Scientist: A phenylalanine on a helix marks this site on the target, a bacterial protein containing the central domain of the DNA polymerase III beta sliding clamp.

The target sequence is MYEIKKAESGEKDFGKALFVCKAILADSIRPFTRVVHVEHIKSGSRLVCTDGHRLHVAEIALKIESGDYEPVVTKGSIILRGPVDGAAFPNWKRIVPQTATEKGIVSLGGSDLGKNEHTCEKMSLAFFSIMGKTGEPVNLRFLDDLPKQDLKVFVQEKRHRALLFRPAGEDEGIYAVIMPIAA

The binder is a nanobody that starts as QVQLVESGGGLVQAGGSLRLSCAASGRTSGISAMGWFRQAPGKERESVAAIGNKNGGRHYADSVKGRFTISRDNSKNTVYLQMNSLKPEDTAVYYCAAFEIKPSKYRIPYFYWGQGTQVTVSS

In silico complex, binder last:
Amino acid sequence: MYEIKKAESGEKDFGKALFVCKAILADSIRPFTRVVHVEHIKSGSRLVCTDGHRLHVAEIALKIESGDYEPVVTKGSIILRGPVDGAAFPNWKRIVPQTATEKGIVSLGGSDLGKNEHTCEKMSLAFFSIMGKTGEPVNLRFLDDLPKQDLKVFVQEKRHRALLFRPAGEDEGIYAVIMPIAA
Amino acid sequence: QVQLVESGGGLVQAGGSLRLSCAASGRTSGISAMGWFRQAPGKERESVAAIGNKNGGRHYADSVKGRFTISRDNSKNTVYLQMNSLKPEDTAVYYCAAFEIKPSKYRIPYFYWGQGTQVTVSS
């Protein structure tokens, strides 16, 4: 069992882990959608979540043994229970586009789908920007789960048209892949 | 049901100006933003500009920033695109679009399109 504390990490590890956990589908019958997949790396740990439609990845400083963990998200910490067996986490690296074209920057700061009409308007403008730059419509809940900052957006050139999102500023080892809404 | 009608397209020489209008009618109360896309022959449709219905927040494509201005008249449910310093590269069909976002369990945006208006910029 591991704990990622907001106060201890100075918000870096906690914020990254929180972002990754937003891709969890907790009430699914598919066990891989309910876990945080952890890979031990030289600089710390890589956290991965997917629900089969989007993928969130972050690298954190806390060293965690490789495995699949059941998360408990609290206001001040994220508890990783495990490792657990039987999640059958997919080969997520094959999901990340190897070739993708940068289409520009989308601004998500101040956007929030569920807070009020002003923050919802900012979400509308972000959706417009992504749709216009990539040609691909994005599920608004998936967009709302992205970091609230400027992000570079990339589109896969081939048949899947997956969208890749990375920080526009400092590369903190975070990114997301979103499958667009099928036409 | 929302209908969008564009007007103001036409032929103009490079360096000239045009003003596009988009009038929205029907059940417009759920629209959160309106904007413009364009599509040139053989090219993908691209965003041009958007304006929010509540804050009036604006977005512009890099290619038009400083030359185009989007505005709206809430009393007429009308959005305008002032296009200045036009270039041959701006030649396209310009489409008005409206976005309806309903925060719900099924967060799929509802997207309305106009029929388009031709803008041709001659050199």

How do they meet?

Colleague: Every structure and binding effect here comes from computation, with nothing measured. The binder's framework and CDR3 cover the target's Phe128 and nearby Phe127, Met131 and Leu140, while the CDR2 backbone hydrogen-bonds to Glu121. Of the residues we discuss, those numbered 113 or higher are the target's, and the rest are the binder's.

Scientist: What about serine in place of Gly57, whose backbone bonds to Glu121?

Colleague: That is predicted to be damaging. Serine adds a side-chain hydrogen bond to Glu121, but framework Phe37 loses Met131, which may outweigh the gain.

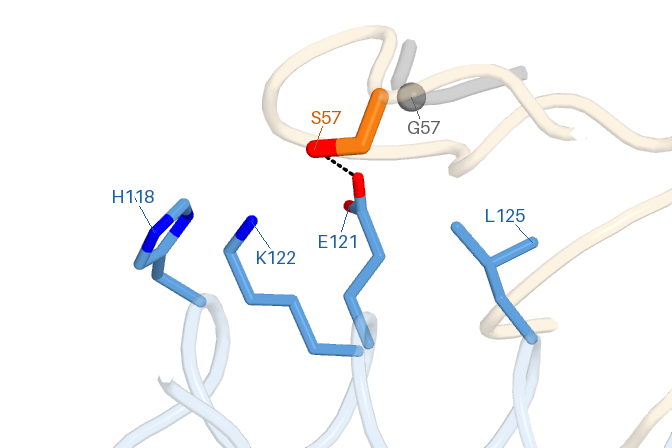
Serine (orange) in place of Gly57 (gray), with the target's His118, Glu121, Lys122 and Leu125 (blue). Here and below, any dashes link polar atoms that lie close in one sampled model; the text goes by what most predictions agree on, which may be fewer bonds.

Scientist: And serine in place of Gly52, which grazes Glu121 and Leu125 from CDR2?

Colleague: It is predicted to be severely deleterious, and no reliable binding arrangement emerges. Perhaps the loop, with its present sequence, struggles to accommodate a side chain there.

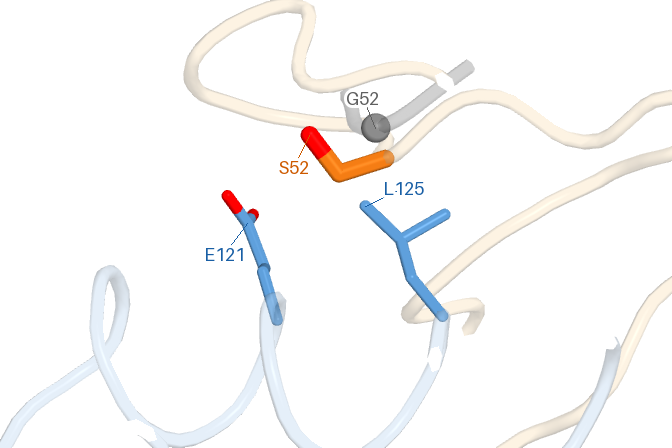
Serine in place of Gly52, beside the target's Glu121 and Leu125.

Scientist: Take serine in place of Ala50, threonine in place of Pro109 and lysine in place of Phe111. Between them, the originals touch Phe127, Phe128, Met131 and Leu140.

Colleague: Together they are predicted to be very damaging, leaving the binder's placement uncertain. All three bring polar groups to a greasy surface, a plausible cause, though none can be singled out.

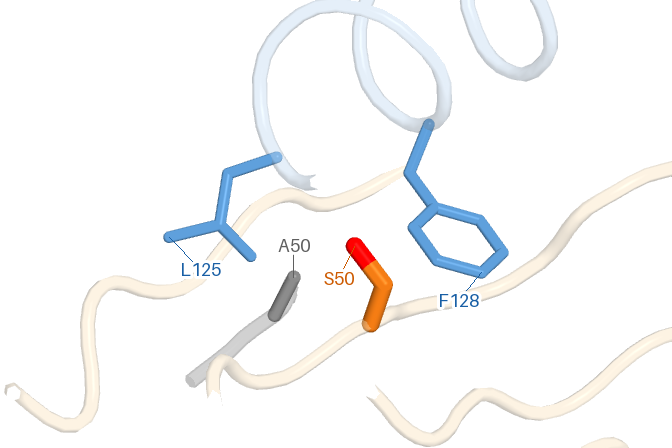
Serine in place of Ala50, near the target's Leu125 and Phe128.

Scientist: What of glutamate in place of Gly57, by Glu121, with leucine in place of Phe99, which lies against Phe127 and Phe128 in CDR3?

Colleague: The pair is predicted to be advantageous and gives the best design so far. Glu57 forms a salt bridge with Lys122 and rests on Leu125, despite the like charge of Glu121 nearby. Leu99 keeps both phenylalanines and adds Ser124. Either change could be responsible.

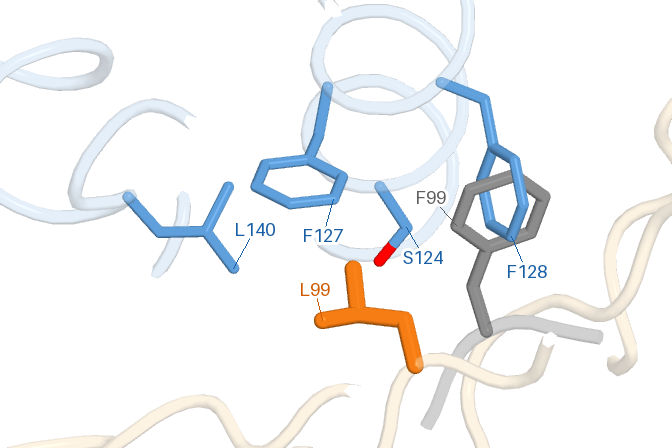
Leucine in place of Phe99, among the target's Ser124, Phe127, Phe128 and Leu140.

Scientist: On that design, consider glycine in place of Ser32, tryptophan in place of His59 and valine in place of Arg107. Ser32 in CDR1 bonds to Ser124, His59 in CDR2 touches Leu125, and Arg107 in CDR3 meets Leu113 and Gly114.

Colleague: This set is predicted to be deleterious. Trp59 reaches Ser129 and Gly132, but the Ser124 bond disappears and Val107 finds no lasting partner. The losses probably exceed the gains.

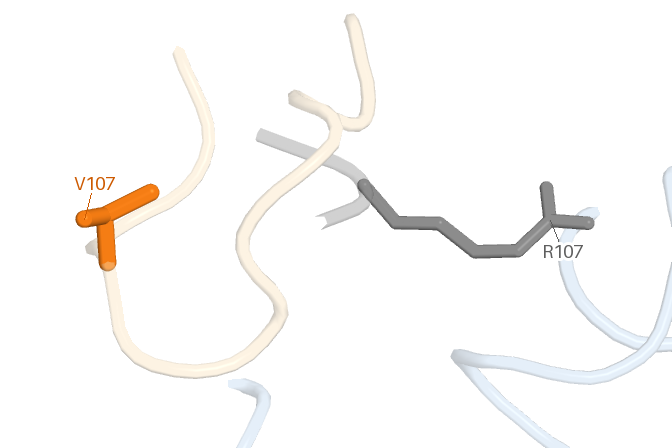
Valine in place of Arg107, with the old binder overlaid on the new pose and no target residue near enough to draw.

Scientist: Suppose CDR1 has tyrosine in place of Ser32, the partner of Ser124, and tyrosine in place of Gly35, which only brushes Phe128?

Colleague: That is predicted to be highly damaging. Tyr32 meets Cys120, while Tyr35 bonds to the Ser124 backbone and lies on Phe128. The binder's Ala33 and Phe37 both lose Phe128, suggesting that the added bulk displaces existing packing.

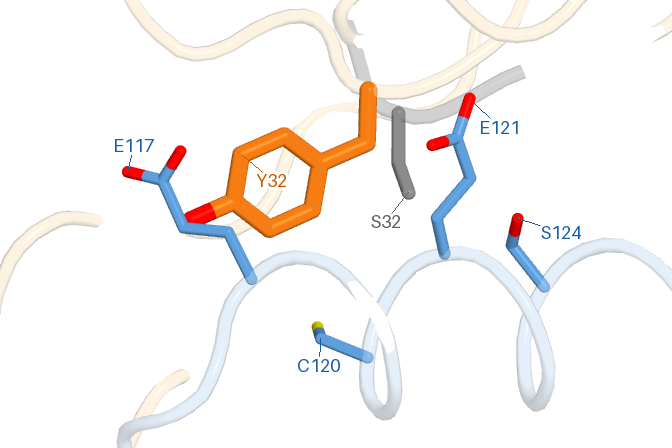
Tyrosine in place of Ser32, with the target's Glu117, Cys120, Glu121 and Ser124.

Scientist: In CDR3, Ala98 skims Phe128, Leu99 contacts Ser124 and both phenylalanines, and Pro109 touches Leu140. How about leucine in place of Ala98, lysine in place of Leu99 and isoleucine in place of Pro109?

Colleague: The combination is predicted to be strongly deleterious, with no dependable complex to inspect. Burying lysine's charge against aromatic rings is one possible cause.

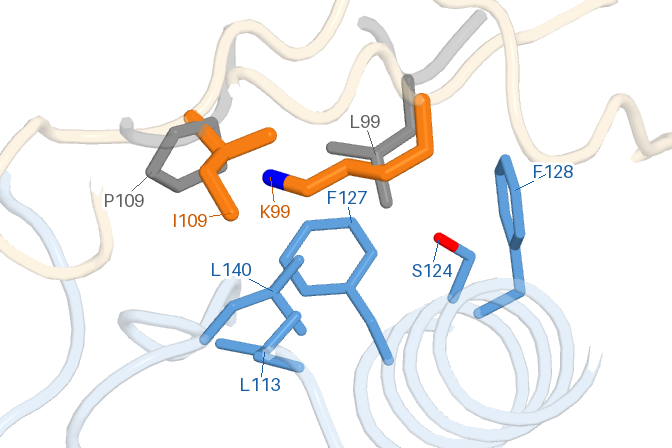
Lysine in place of Leu99 and isoleucine in place of Pro109, near the target's Phe127, Phe128 and Leu140.

Scientist: And just glutamine in place of Pro109, next to Leu140?

Colleague: This change is predicted to be beneficial and is carried forward. Gln109 hydrogen-bonds to the backbone of Val138 and Leu140 and lies along Asn139 and Leu140. Its amide probably helps by satisfying backbone groups that proline cannot.

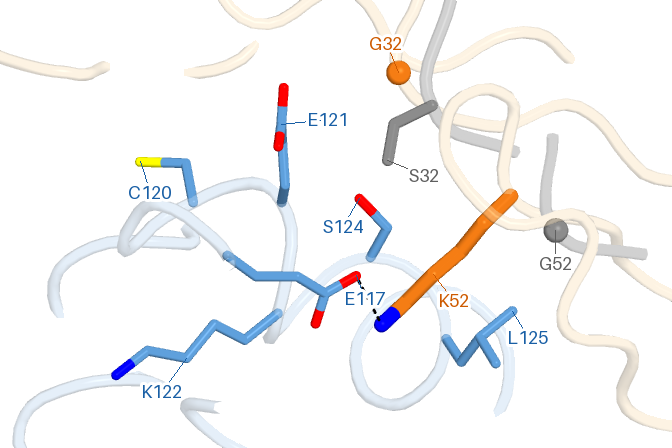
Glycine in place of Ser32 and lysine in place of Gly52.

Scientist: What do we know of that pair, glycine in place of Ser32 and lysine in place of Gly52, on the design that still has Pro109? Ser32 bonds to Ser124, and Gly52 grazes Glu121 and Leu125.

Colleague: That design, which precedes the glutamine change, is predicted to be severely damaging. Lys52 gains a salt bridge to Glu117, but the Ser124 bond goes, as do bonds from Asn53 and Lys54 to Glu121 and from Asn55 to His118. The long side chain may distort CDR2. The best design so far therefore keeps Ser32 and Gly52 alongside Gln109.

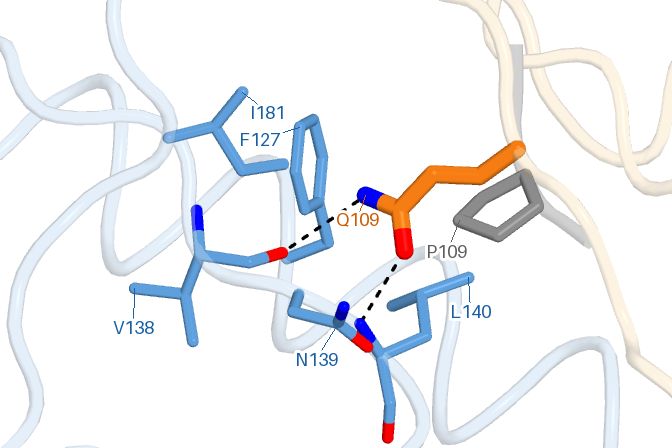
Glutamine in place of Pro109, beside the target's Val138, Asn139 and Leu140.

Scientist: With Gln109 present, what about serine in place of Asn53, which hardly reaches Glu121, and arginine in place of Lys54, which forms a salt bridge with Glu117?

Colleague: They are predicted to be neutral and are not kept. Ser53 makes a backbone bond to Glu121, and Arg54 repeats lysine's contacts, so either positive side chain seems to serve.

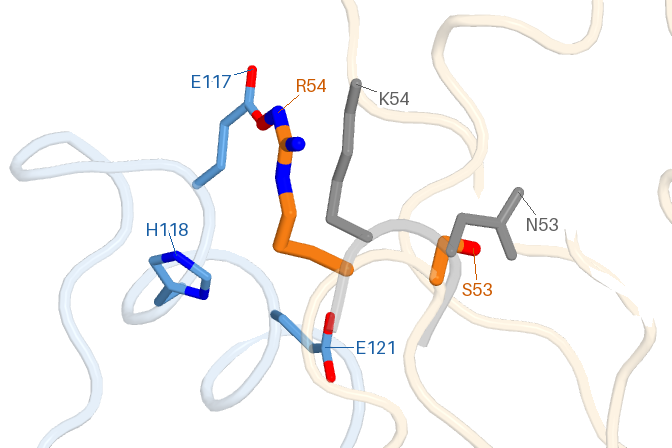
Serine in place of Asn53 and arginine in place of Lys54, with the target's Glu117, His118 and Glu121.

Scientist: Now combine arginine in place of Lys54, by Glu117, with serine in place of Asn55 and phenylalanine in place of Arg107. Asn55 bonds to His118 and Glu121, and Arg107 to the Leu113 backbone.

Colleague: These are predicted to be tolerated, without a gain, so the design is set aside. Ser55 trades His118 for a side-chain bond to Glu121, which Gly56 releases. Phe107 gives up the backbone bond but covers Leu113, Gly114 and Arg141. The exchanges may cancel.

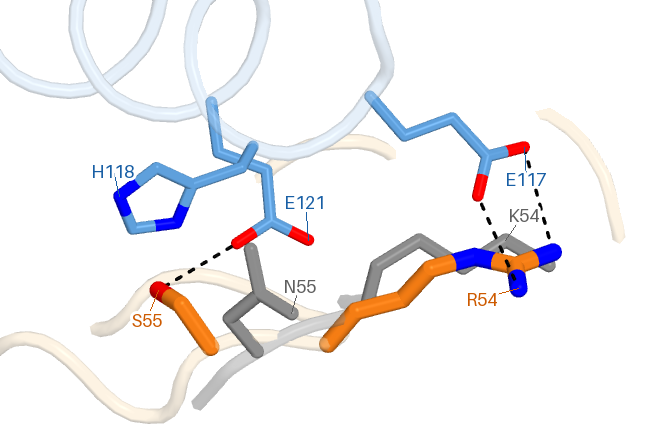
Arginine in place of Lys54 and serine in place of Asn55, with the target's Glu117, His118 and Glu121.

Scientist: What if serine in place of Asn55 and phenylalanine in place of Arg107 come with glycine in place of Tyr106, whose backbone bonds to Arg141?

Colleague: That trio is predicted to be advantageous and becomes part of the best design so far. Ser55 and Phe107 make the contacts just described, while Gly106 scarcely meets Arg141. The contacts don't explain the gain, though glycine's flexibility might help the neighbouring ring settle.

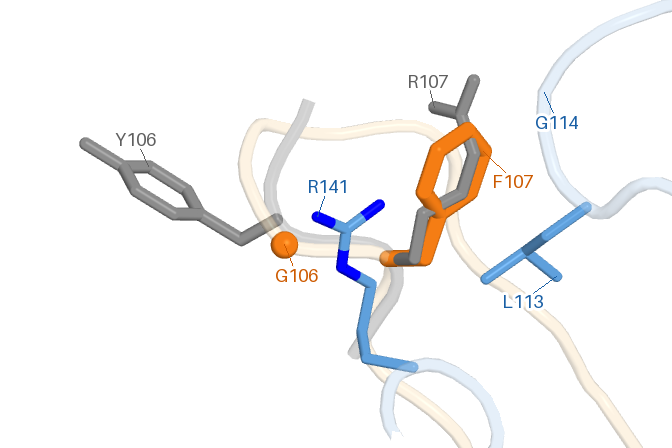
Phenylalanine in place of Arg107 and glycine in place of Tyr106, by the target's Leu113, Gly114 and Arg141.

Scientist: From there, take asparagine in place of Ser55, glutamine in place of Leu99 and alanine in place of Gln109. The originals hold Glu121, the aromatic patch and the backbone around Leu140, respectively.

Colleague: The effect is predicted to be strongly deleterious. Asn55 regains His118, but Gln99 bonds to Ser124 while losing both phenylalanines, and Ala109 cannot make glutamine's hydrogen bonds. Both losses plausibly contribute.

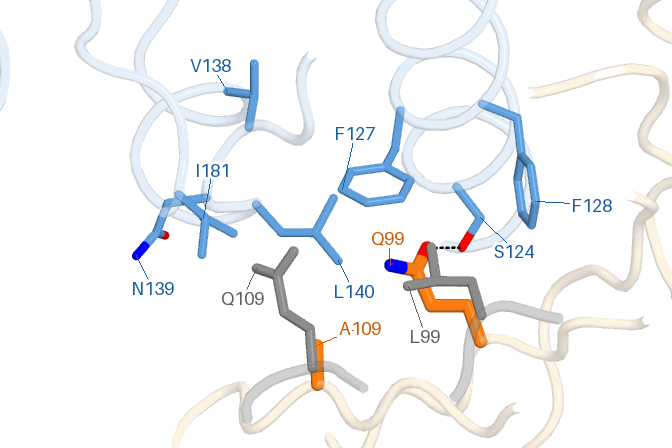
Glutamine in place of Leu99 and alanine in place of Gln109, with the target's Phe127, Phe128, Val138 and Leu140.

Scientist: How does isoleucine in place of Ala98 fare, at the fringe of Phe128?

Colleague: It is predicted to be neutral, and alanine stays. Isoleucine makes just as little contact, so this side chain probably points away from the interface.

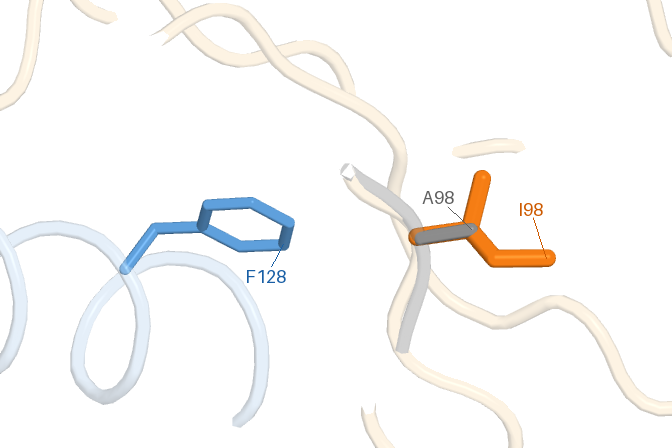
Isoleucine in place of Ala98, near the target's Phe128.

Scientist: And leucine in place of Ala50, against Phe128, plus isoleucine in place of Phe107, over Leu113, Gly114 and Arg141?

Colleague: Those changes are predicted to be damaging. Leu50 still touches Phe128, while Ile107 loses Gly114. A flat ring may fit that loop better, or leucine may crowd Phe128.

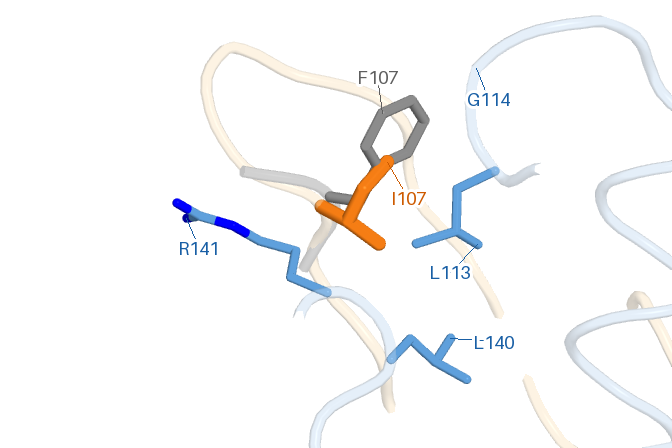
Isoleucine in place of Phe107, with the target's Leu113, Gly114, Leu140 and Arg141.

Scientist: Consider serine in place of Gly52, lysine in place of Asn53 and phenylalanine in place of Ser55. Gly52 lightly touches Glu121 and Leu125, and the other two now bond to Glu121.

Colleague: The set is predicted to be tolerated but brings no improvement. Ser52 bonds to Glu121 as Lys53 lets go, and Phe55 leans on Glu117 and His118. Since Ser52 alone fares so badly in the starting design, its effect apparently depends on the surrounding sequence.

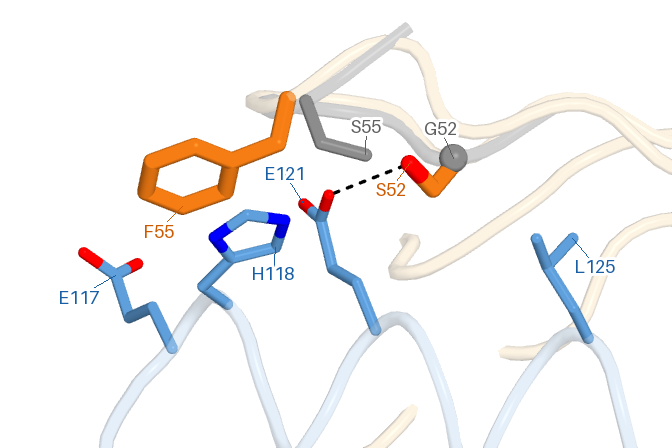
Phenylalanine in place of Ser55 and serine in place of Gly52, with the target's Glu117, His118, Glu121 and Leu125.

Scientist: Which design is best overall?

Colleague: The one carrying Ser55, Glu57, Leu99, Gly106, Phe107 and Gln109. It is predicted to be far better than the start, with a confidently modelled interface.

Its sequence is QVQLVESGGGLVQAGGSLRLSCAASGRTSGISAMGWFRQAPGKERESVAAIGNKSGERHYADSVKGRFTISRDNSKNTVYLQMNSLKPEDTAVYYCAALEIKPSKGFIQYFYWGQGTQVTVSS

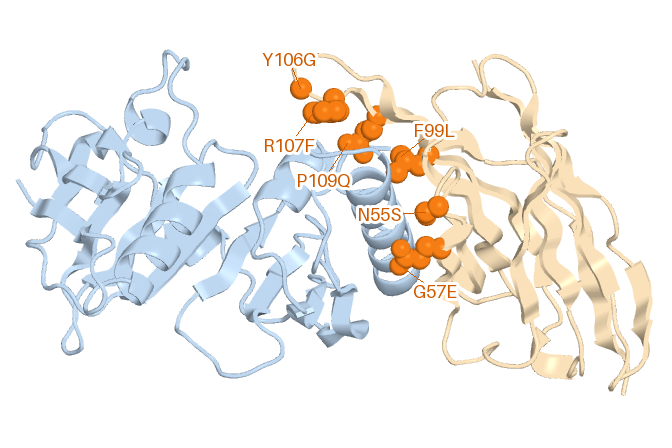
The final complex, with the target pale blue, the binder pale orange and the changed side chains as orange spheres.

Scientist: So what does this target want from a binder?

Colleague: The predictions favor a nonpolar cover for the target's Phe127, Phe128 and Met131, supplied by the binder's Phe37, Leu99 and Phe111 and small alanines at 33, 50 and 97. Beside it, they favor glutamine at 109 to bond with the target's backbone, the only gain traced to a single change. CDR2 should keep its hydrogen bonds to Glu121, with a positive side chain at 54 facing Glu117, and Ser32 should keep Ser124. Glutamate at 57 facing Lys122, and phenylalanine at 107 beside Gly106, are favored as parts of combinations.

The predictions argue against polar or charged side chains over the aromatic patch, bulky rings at 32 and 35, and lysine at 52, although those warnings also come from combined changes. Glycine is the safest choice at 52, and a new contact is a poor bargain when it displaces established ones.